Nanobody design against a PepSY domain-containing protein

Target, a PepSY domain-containing protein from unclassified Chloroflexota: MNRDEAIACLHQYLDDLEAVGYTALTRRVGEDQAFEMRSEIGMVYQLEVSILWDGKPGGAIRIIGSIDDGGLSAFLPLTDSRLVEPC

Starting nanobody, numbered sequentially along the chain: QVQLVESGGGLAQAGGSLRLSCAASGRTSSIDAMAWFRQPPGKEREFVAAGLRSSGITYYADSVKGRFTISRDNAKNTVYLQMNSLKPEDTAVYYCAAGGDPVLLTPEDFDYWGQGTQVTVSS

Structure prediction before any mutation:
Amino acid sequence: MNRDEAIACLHQYLDDLEAVGYTALTRRVGEDQAFEMRSEIGMVYQLEVSILWDGKPGGAIRIIGSIDDGGLSAFLPLTDSRLVEPC
Amino acid sequence: QVQLVESGGGLAQAGGSLRLSCAASGRTSSIDAMAWFRQPPGKEREFVAAGLRSSGITYYADSVKGRFTISRDNAKNTVYLQMNSLKPEDTAVYYCAAGGDPVLLTPEDFDYWGQGTQVTVSS
Repeated sequence: MNRDEAIACLHQYLDDLEAVGYTALTRRVGEDQAFEMRSEIGMVYQLEVSILWDGKPGGAIRIIGSIDDGGLSAFLPLTDSRLVEPC
Repeated sequence: QVQLVESGGGLAQAGGSLRLSCAASGRTSSIDAMAWFRQPPGKEREFVAAGLRSSGITYYADSVKGRFTISRDNAKNTVYLQMNSLKPEDTAVYYCAAGGDPVLLTPEDFDYWGQGTQVTVSS
């Protein structure tokens, strides 16, 4: 897997999702979603995302994302998260 | 104001192909995200594919990956959905959507919608 591109794709997705904002994200807590993502240069990744309360409901929201290319990296995907605080 | 007009729906045999088009008109310069959703008979509208103009990144639902391809012709303000290896479960009304946040990928997050085009896949 091209780790530098995969990391960049994951970070861009998490940044975009964080920018949606706290109020919109509260309506999505408990959702798990999986997508095929095709990067600008045509690489194909599998992206998984979860949106969770980071503690008690109504508090901070944690967005957890992972990315792999479906090969061996699917057993050890690249993972990162974002923390979104209440306004 | 943005208007979206779908075309290209119809009947296909299982294993066949169709290509949908969605032409956007109006104030399209600020639209980054365009997407396809579908509503199977008796089911809620579900995400199919989306593309971002700014990044060139595309997203696909797991049910269509490897079979469907979204593409965009910015000169014509048109997005396409190439549907290959069609299955009877692909039968649905297909809707074009624009101006949302594609990372959420739900109908509530898109501002503009087309009228829909019927796709029917027979076995």

All structures and changes in binding were computed predictions, not measurements.

1. The first mutant carried D109→T in CDR3, where the aspartate formed a salt bridge with target R28. The swap was predicted to leave the complex's stability about unchanged. T109 made no steady contact, so the salt bridge appeared dispensable here, and the parent sequence stayed.

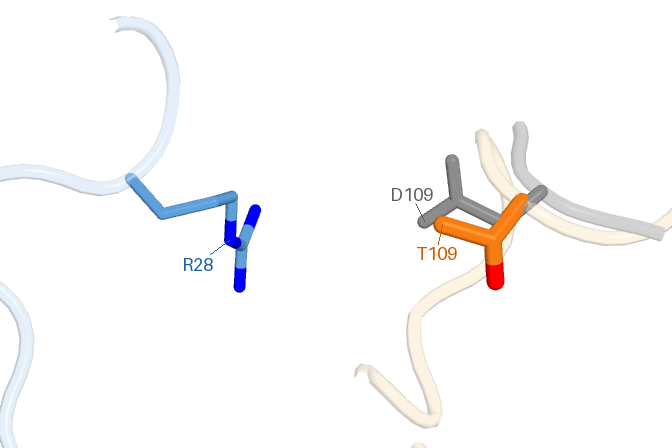
D109→T beside target R28, with the old side chain gray, the new one orange and the target blue. These views use one predicted model apiece and draw its polar contacts as dashes; only those that persist from model to model count as bonds in the text.

2. T58→D altered a CDR2 residue whose backbone hydrogen-bonded to that of target R38. This mutant was predicted to bind about as well as the parent sequence and was not kept. Its placement on the target was uncertain, so the contacts offered no explanation.

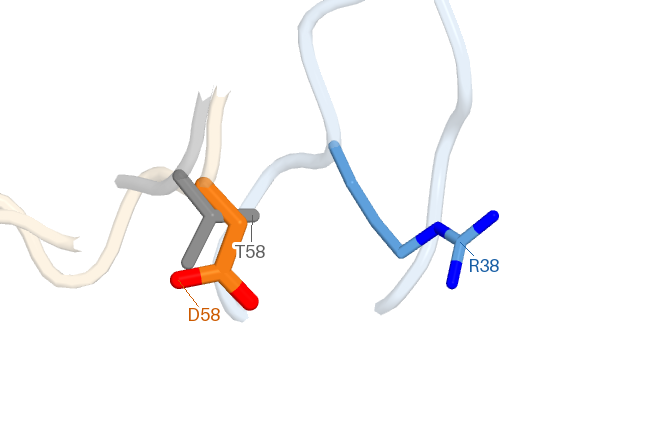
T58→D and target R38.

3. S55→T added a methyl group to a CDR2 residue that only grazed target E40. The prediction classed it as affinity-preserving. Threonine was just as peripheral, which probably explained the indifference, and the parent sequence stood.

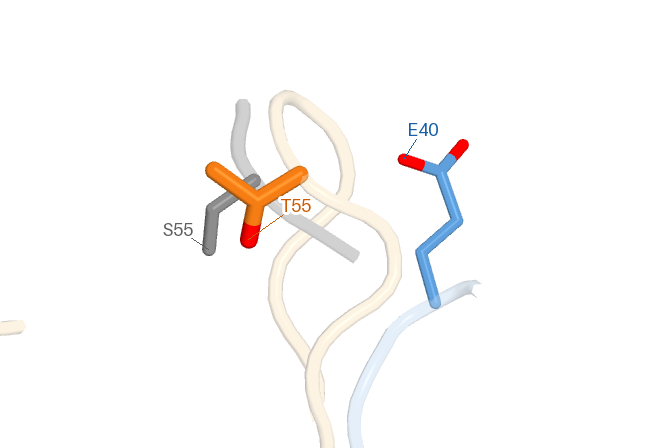
S55→T and target E40.

4. D101→F replaced a CDR3 aspartate that brushed target V20. The swap was predicted to stabilize the complex and was carried forward. F101 lay against target Y13, D16, L17 and V20. An aromatic ring likely suited this largely nonpolar helical surface better than a carboxylate, which could also have been repelled by D16.

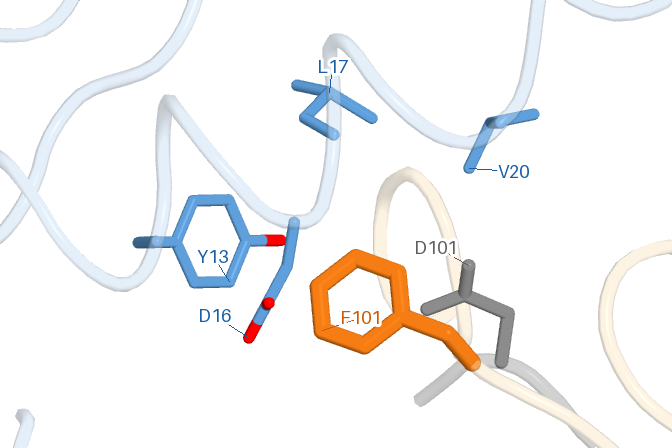
D101→F with target Y13, D16, L17 and V20.

5. Y59→V shortened a CDR2 side chain that rested on target Y13, F35 and M37. The mutant was predicted to bind far more tightly and became the parent sequence. V59 kept F35 and M37, while binder L52 took over the contact with Y13. In CDR3, V103 lost its hydrogen bond to target Y13 but reached A24, and the L105 backbone bonded to target Q33. The smaller residue may have let the loops settle differently in this background.

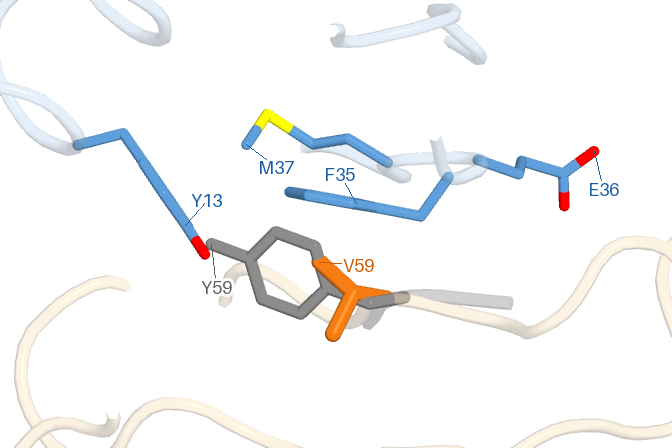
Y59→V with target Y13, F35, E36 and M37.

6. S55→N and G56→S came together in CDR2. S55 had skimmed target Q12 and E40, and G56 had skimmed R38, S39 and E40. The pair was predicted to enhance affinity, and both were retained. N55 had no steady partner, but S56 lay against target E40, binder R53 reached target Q12, and binder I57 gained target Y13 and S39. The loop seemed to fit more closely, though neither swap could be credited alone.

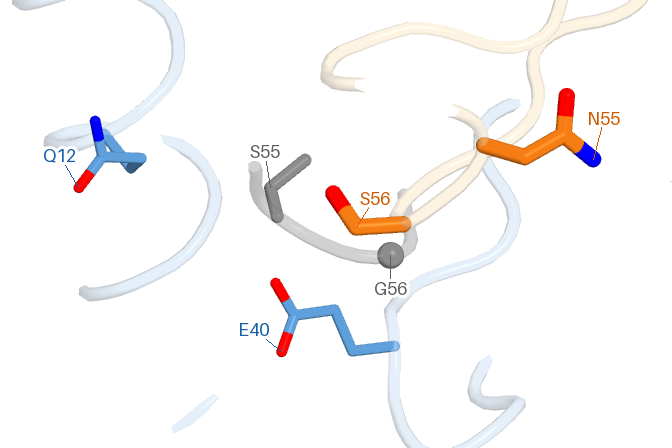
S55→N and G56→S with target Q12 and E40.

7. L104→I changed the branching of a CDR3 residue nestled against target R28, E31 and I51. It was predicted to destabilize the complex and was dropped. I104 kept those partners and added Q33, but binder E108 lost its salt bridge to R28, and binder I57 left target Y13 and S39. The site apparently distinguished shapes even between equally large hydrophobic residues.

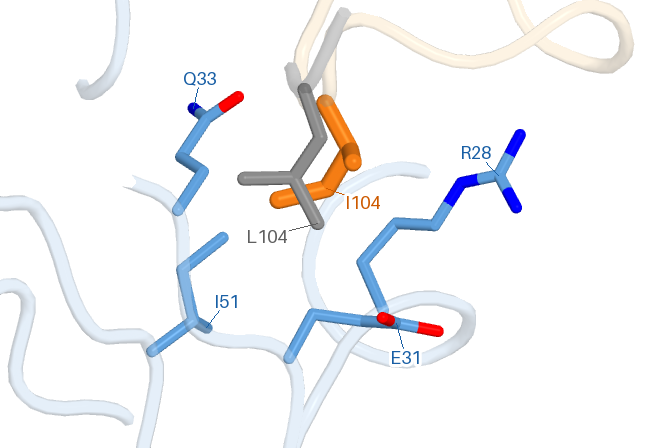
L104→I with target R28, E31, Q33 and I51.

8. This mutant combined V59→Y, L104→I and T106→G. V59 had touched target F35 and M37, L104 had touched R28, E31 and I51, and T106 in CDR3 had hydrogen-bonded to R28. Predicted binding was far weaker than for the parent sequence, which was kept. No reliable binding arrangement emerged. L104→I had already been unfavorable alone, but each swap's share was unclear.

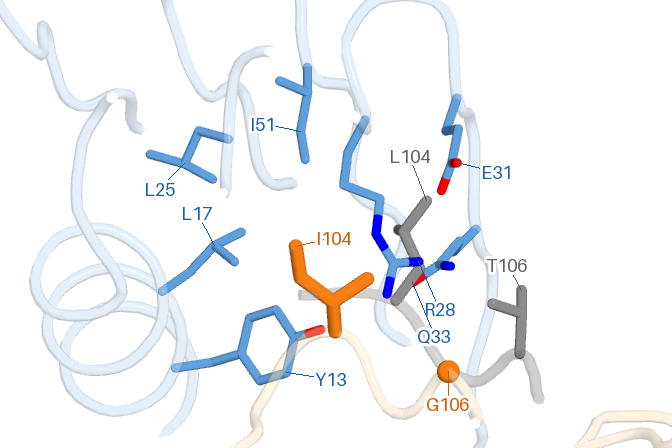
L104→I and T106→G with nearby target residues, including R28, E31, Q33 and I51.

9. D32→K in the binder's CDR1 and G100→L in CDR3 changed two residues without steady target contacts. The pair was predicted to lower affinity sharply and was discarded. The mutant could not be placed with confidence. Reversing a charge or replacing a flexible glycine might have disturbed the loops, but the contacts gave no answer.

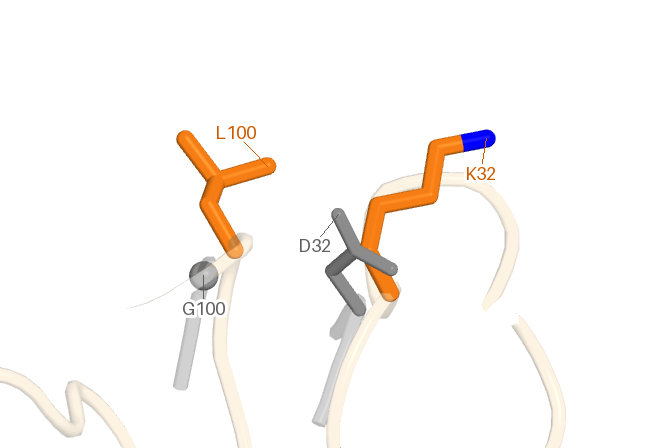
D32→K and G100→L, with no target residue near enough to draw.

10. T106→G, now alone, removed the side chain of a residue hydrogen-bonded to target R28. It was predicted to destabilize the complex, so threonine stayed. G106 made no steady contact, and binder V103 slipped off target A24 and L25. The threonine probably both engaged the arginine and helped hold CDR3 in shape.

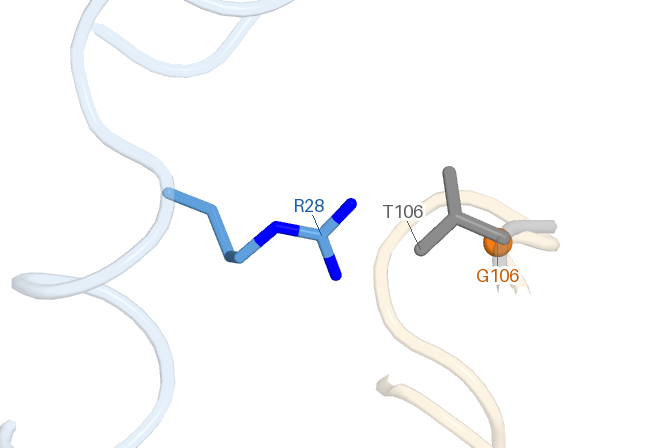
T106→G and target R28.

11. L104→W put a large ring where leucine met target R28, E31 and I51. The mutant was predicted to bind far more weakly and was set aside. W104 kept those neighbors, added target D32, Q33 and V49, and hydrogen-bonded to E31. However, binder S56 lost target E40, and binder I57 lost target Y13. The bulk may have shifted the nanobody at CDR2's expense, so wider local contact did not mean a better fit.

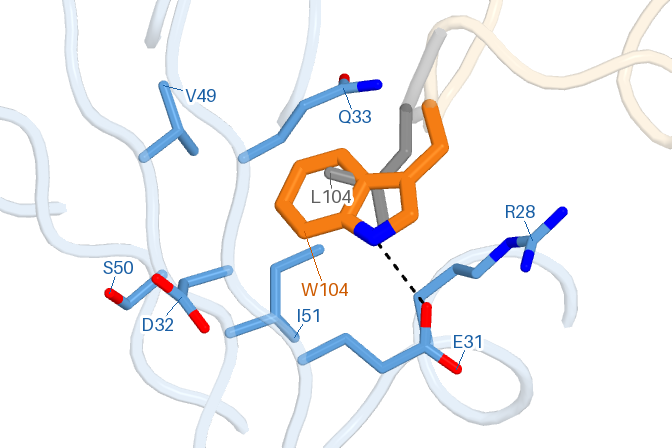
L104→W with target R28, E31, D32, Q33, V49, S50 and I51.

12. L52→R in CDR2 was paired with L104→Y. The leucines had rested on target Y13 and on target R28, E31 and I51, respectively. The prediction marked this mutant as strongly affinity-lowering, and the parent sequence remained. Its position on the target was unresolved. Another ring at 104 may have fitted poorly, as tryptophan seemed to, but the new charge at 52 could also have been responsible.

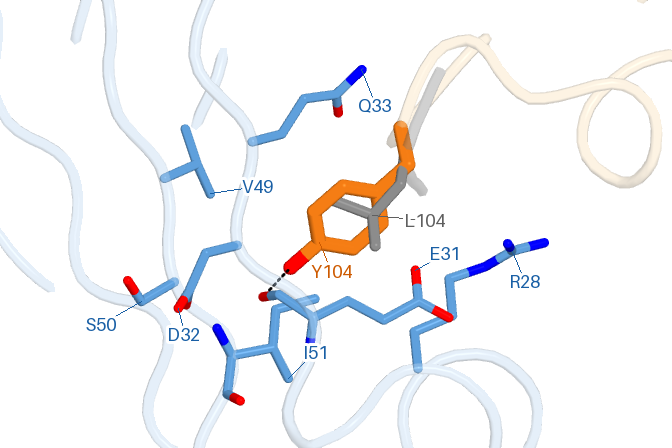
L104→Y with target R28, E31, D32, Q33, V49, S50 and I51.

13. R53→K, V59→Y and D109→S were made together. R53 in CDR2 had touched target Q12 and formed a salt bridge with D16, V59 had lain on F35 and M37, and D109 had paired with R28. The combination was predicted to stabilize the complex and became the parent sequence. K53 kept the salt bridge and also packed against D16, Y59 regained Y13, and S109 hydrogen-bonded to R28. No single swap could claim the gain. Since valine had earlier beaten tyrosine at 59, either the preference depended on its surroundings or the other swaps outweighed a cost.

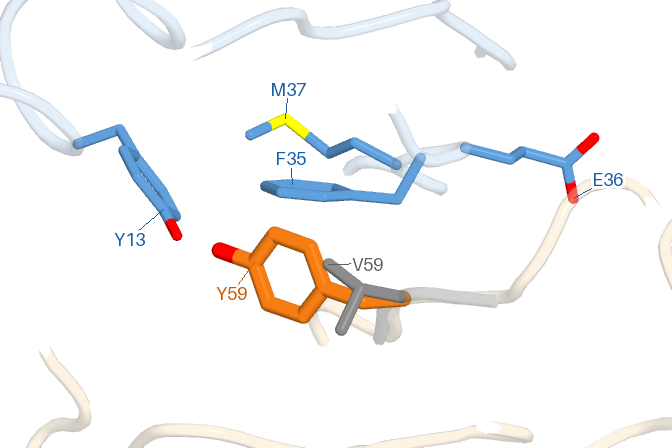
V59→Y with target Y13, F35, E36 and M37.

14. L52→K introduced a charge where leucine lay against target Y13. The mutant was predicted to bind far more weakly than the parent sequence and was not adopted. K52 formed a salt bridge with target D16, but binder K53 lost its own, and neither K52 nor binder F101 held Y13. The swap seemingly gave up nonpolar packing merely to exchange one salt bridge for another.

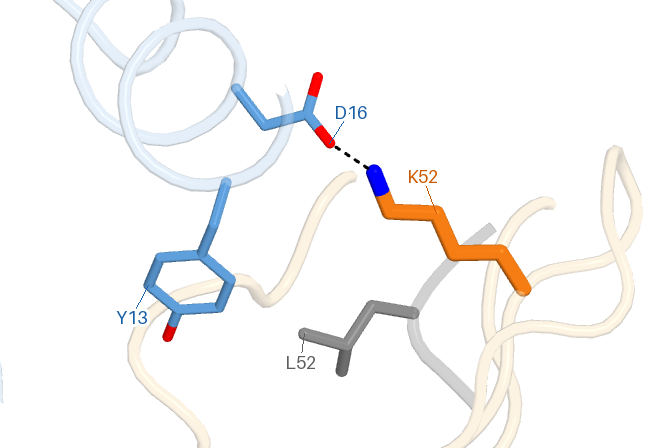
L52→K with target Y13 and D16.

15. This mutant carried K53→A, S56→K and F101→I. K53 had paired with target D16, S56 had lightly touched R38 and E40, and F101 had covered Y13, D16, L17 and V20. The set was predicted to reduce affinity greatly and was rejected. K56 lay against E40, but A53 had no steady contact and I101 reached only D16 and V20. Binder L52 also left target Y13. Thinner coverage of the helix was a plausible cause, though the swaps were not separated.

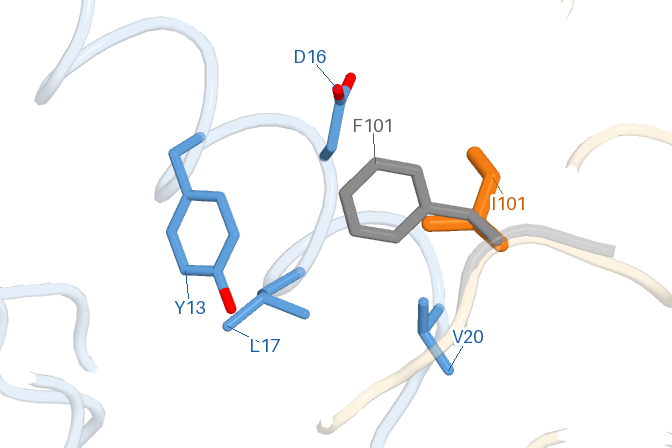
F101→I with target Y13, D16, L17 and V20.

16. L105→F enlarged a CDR3 residue that sat against target F35 and hydrogen-bonded through its backbone to Q33. The complex was predicted to be about as stable as before, and leucine was kept. F105 preserved both interactions, suggesting that either hydrophobic side chain could serve. Elsewhere, the L52 contact with target Y13 and the K53 salt bridge disappeared, perhaps offset by a new hydrogen bond from the S56 backbone to target E40.

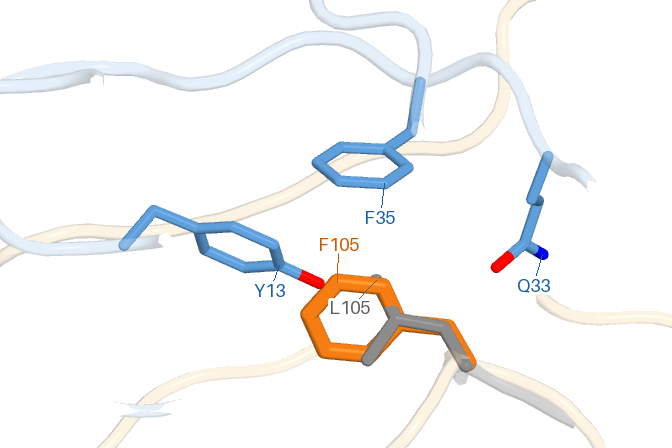
L105→F with target Y13, Q33 and F35.

17. S109→G removed the hydroxyl from a residue hydrogen-bonded to target R28. Predicted binding was far weaker, and serine stayed. G109 hardly reached R28, while binder L52 and K53 lost target Y13 and D16. These losses were an incomplete explanation, since similar ones had been tolerated in mutants 1 and 16. Glycine may also have made CDR3 too flexible.

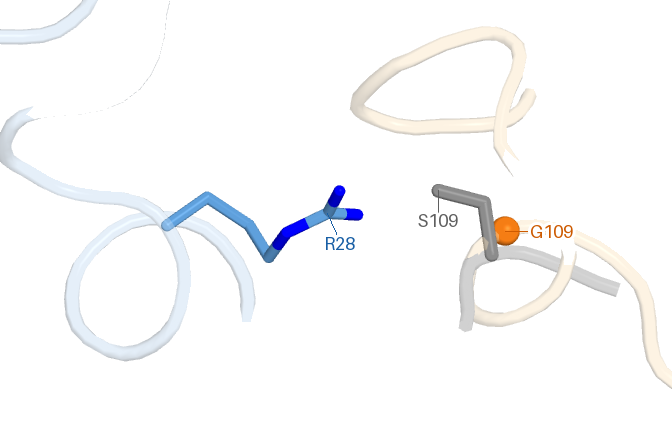
S109→G and target R28.

The best design was mutant 13, which had a confidently modelled interface and was predicted to bind far better than the start. It differed by R53→K, S55→N, G56→S, D101→F and D109→S, with tyrosine restored at 59.

Its sequence: QVQLVESGGGLAQAGGSLRLSCAASGRTSSIDAMAWFRQPPGKEREFVAAGLKSNSITYYADSVKGRFTISRDNAKNTVYLQMNSLKPEDTAVYYCAAGGFPVLLTPESFDYWGQGTQVTVSS

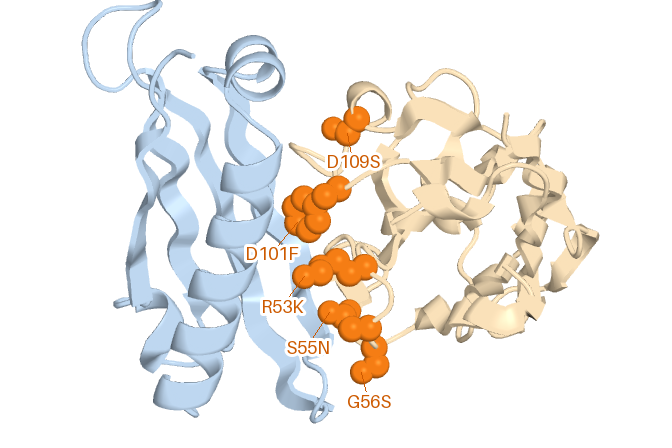
The final complex, with the target pale blue, the binder pale orange and side chains that differ from the start as orange spheres.

Overall, the predictions favored nonpolar coverage of the target's helices: an aromatic residue at binder 101 over target Y13, L17 and V20, leucine at 52 against Y13, and valine at 103 against L17, A24 and L25. Binder K53 supplied a positive partner for target D16, although that pairing was not always needed.

Along the target's strand, the favored design used backbone hydrogen bonds from binder T58, Y60 and L105 to target R38, E36 and Q33. Hydrophobic side chains at binder 57, 59 and 105 covered target F35 and M37, with valine or tyrosine serving at 59 according to background, and leucine or phenylalanine at 105. Around target R28, the predictions favored leucine at binder 104 and small hydroxyl-bearing residues at 106 and 109, alongside the salt bridge from binder E108. They disfavored a positive charge at 52, β-branching or large rings at 104, and glycine at 106 or 109.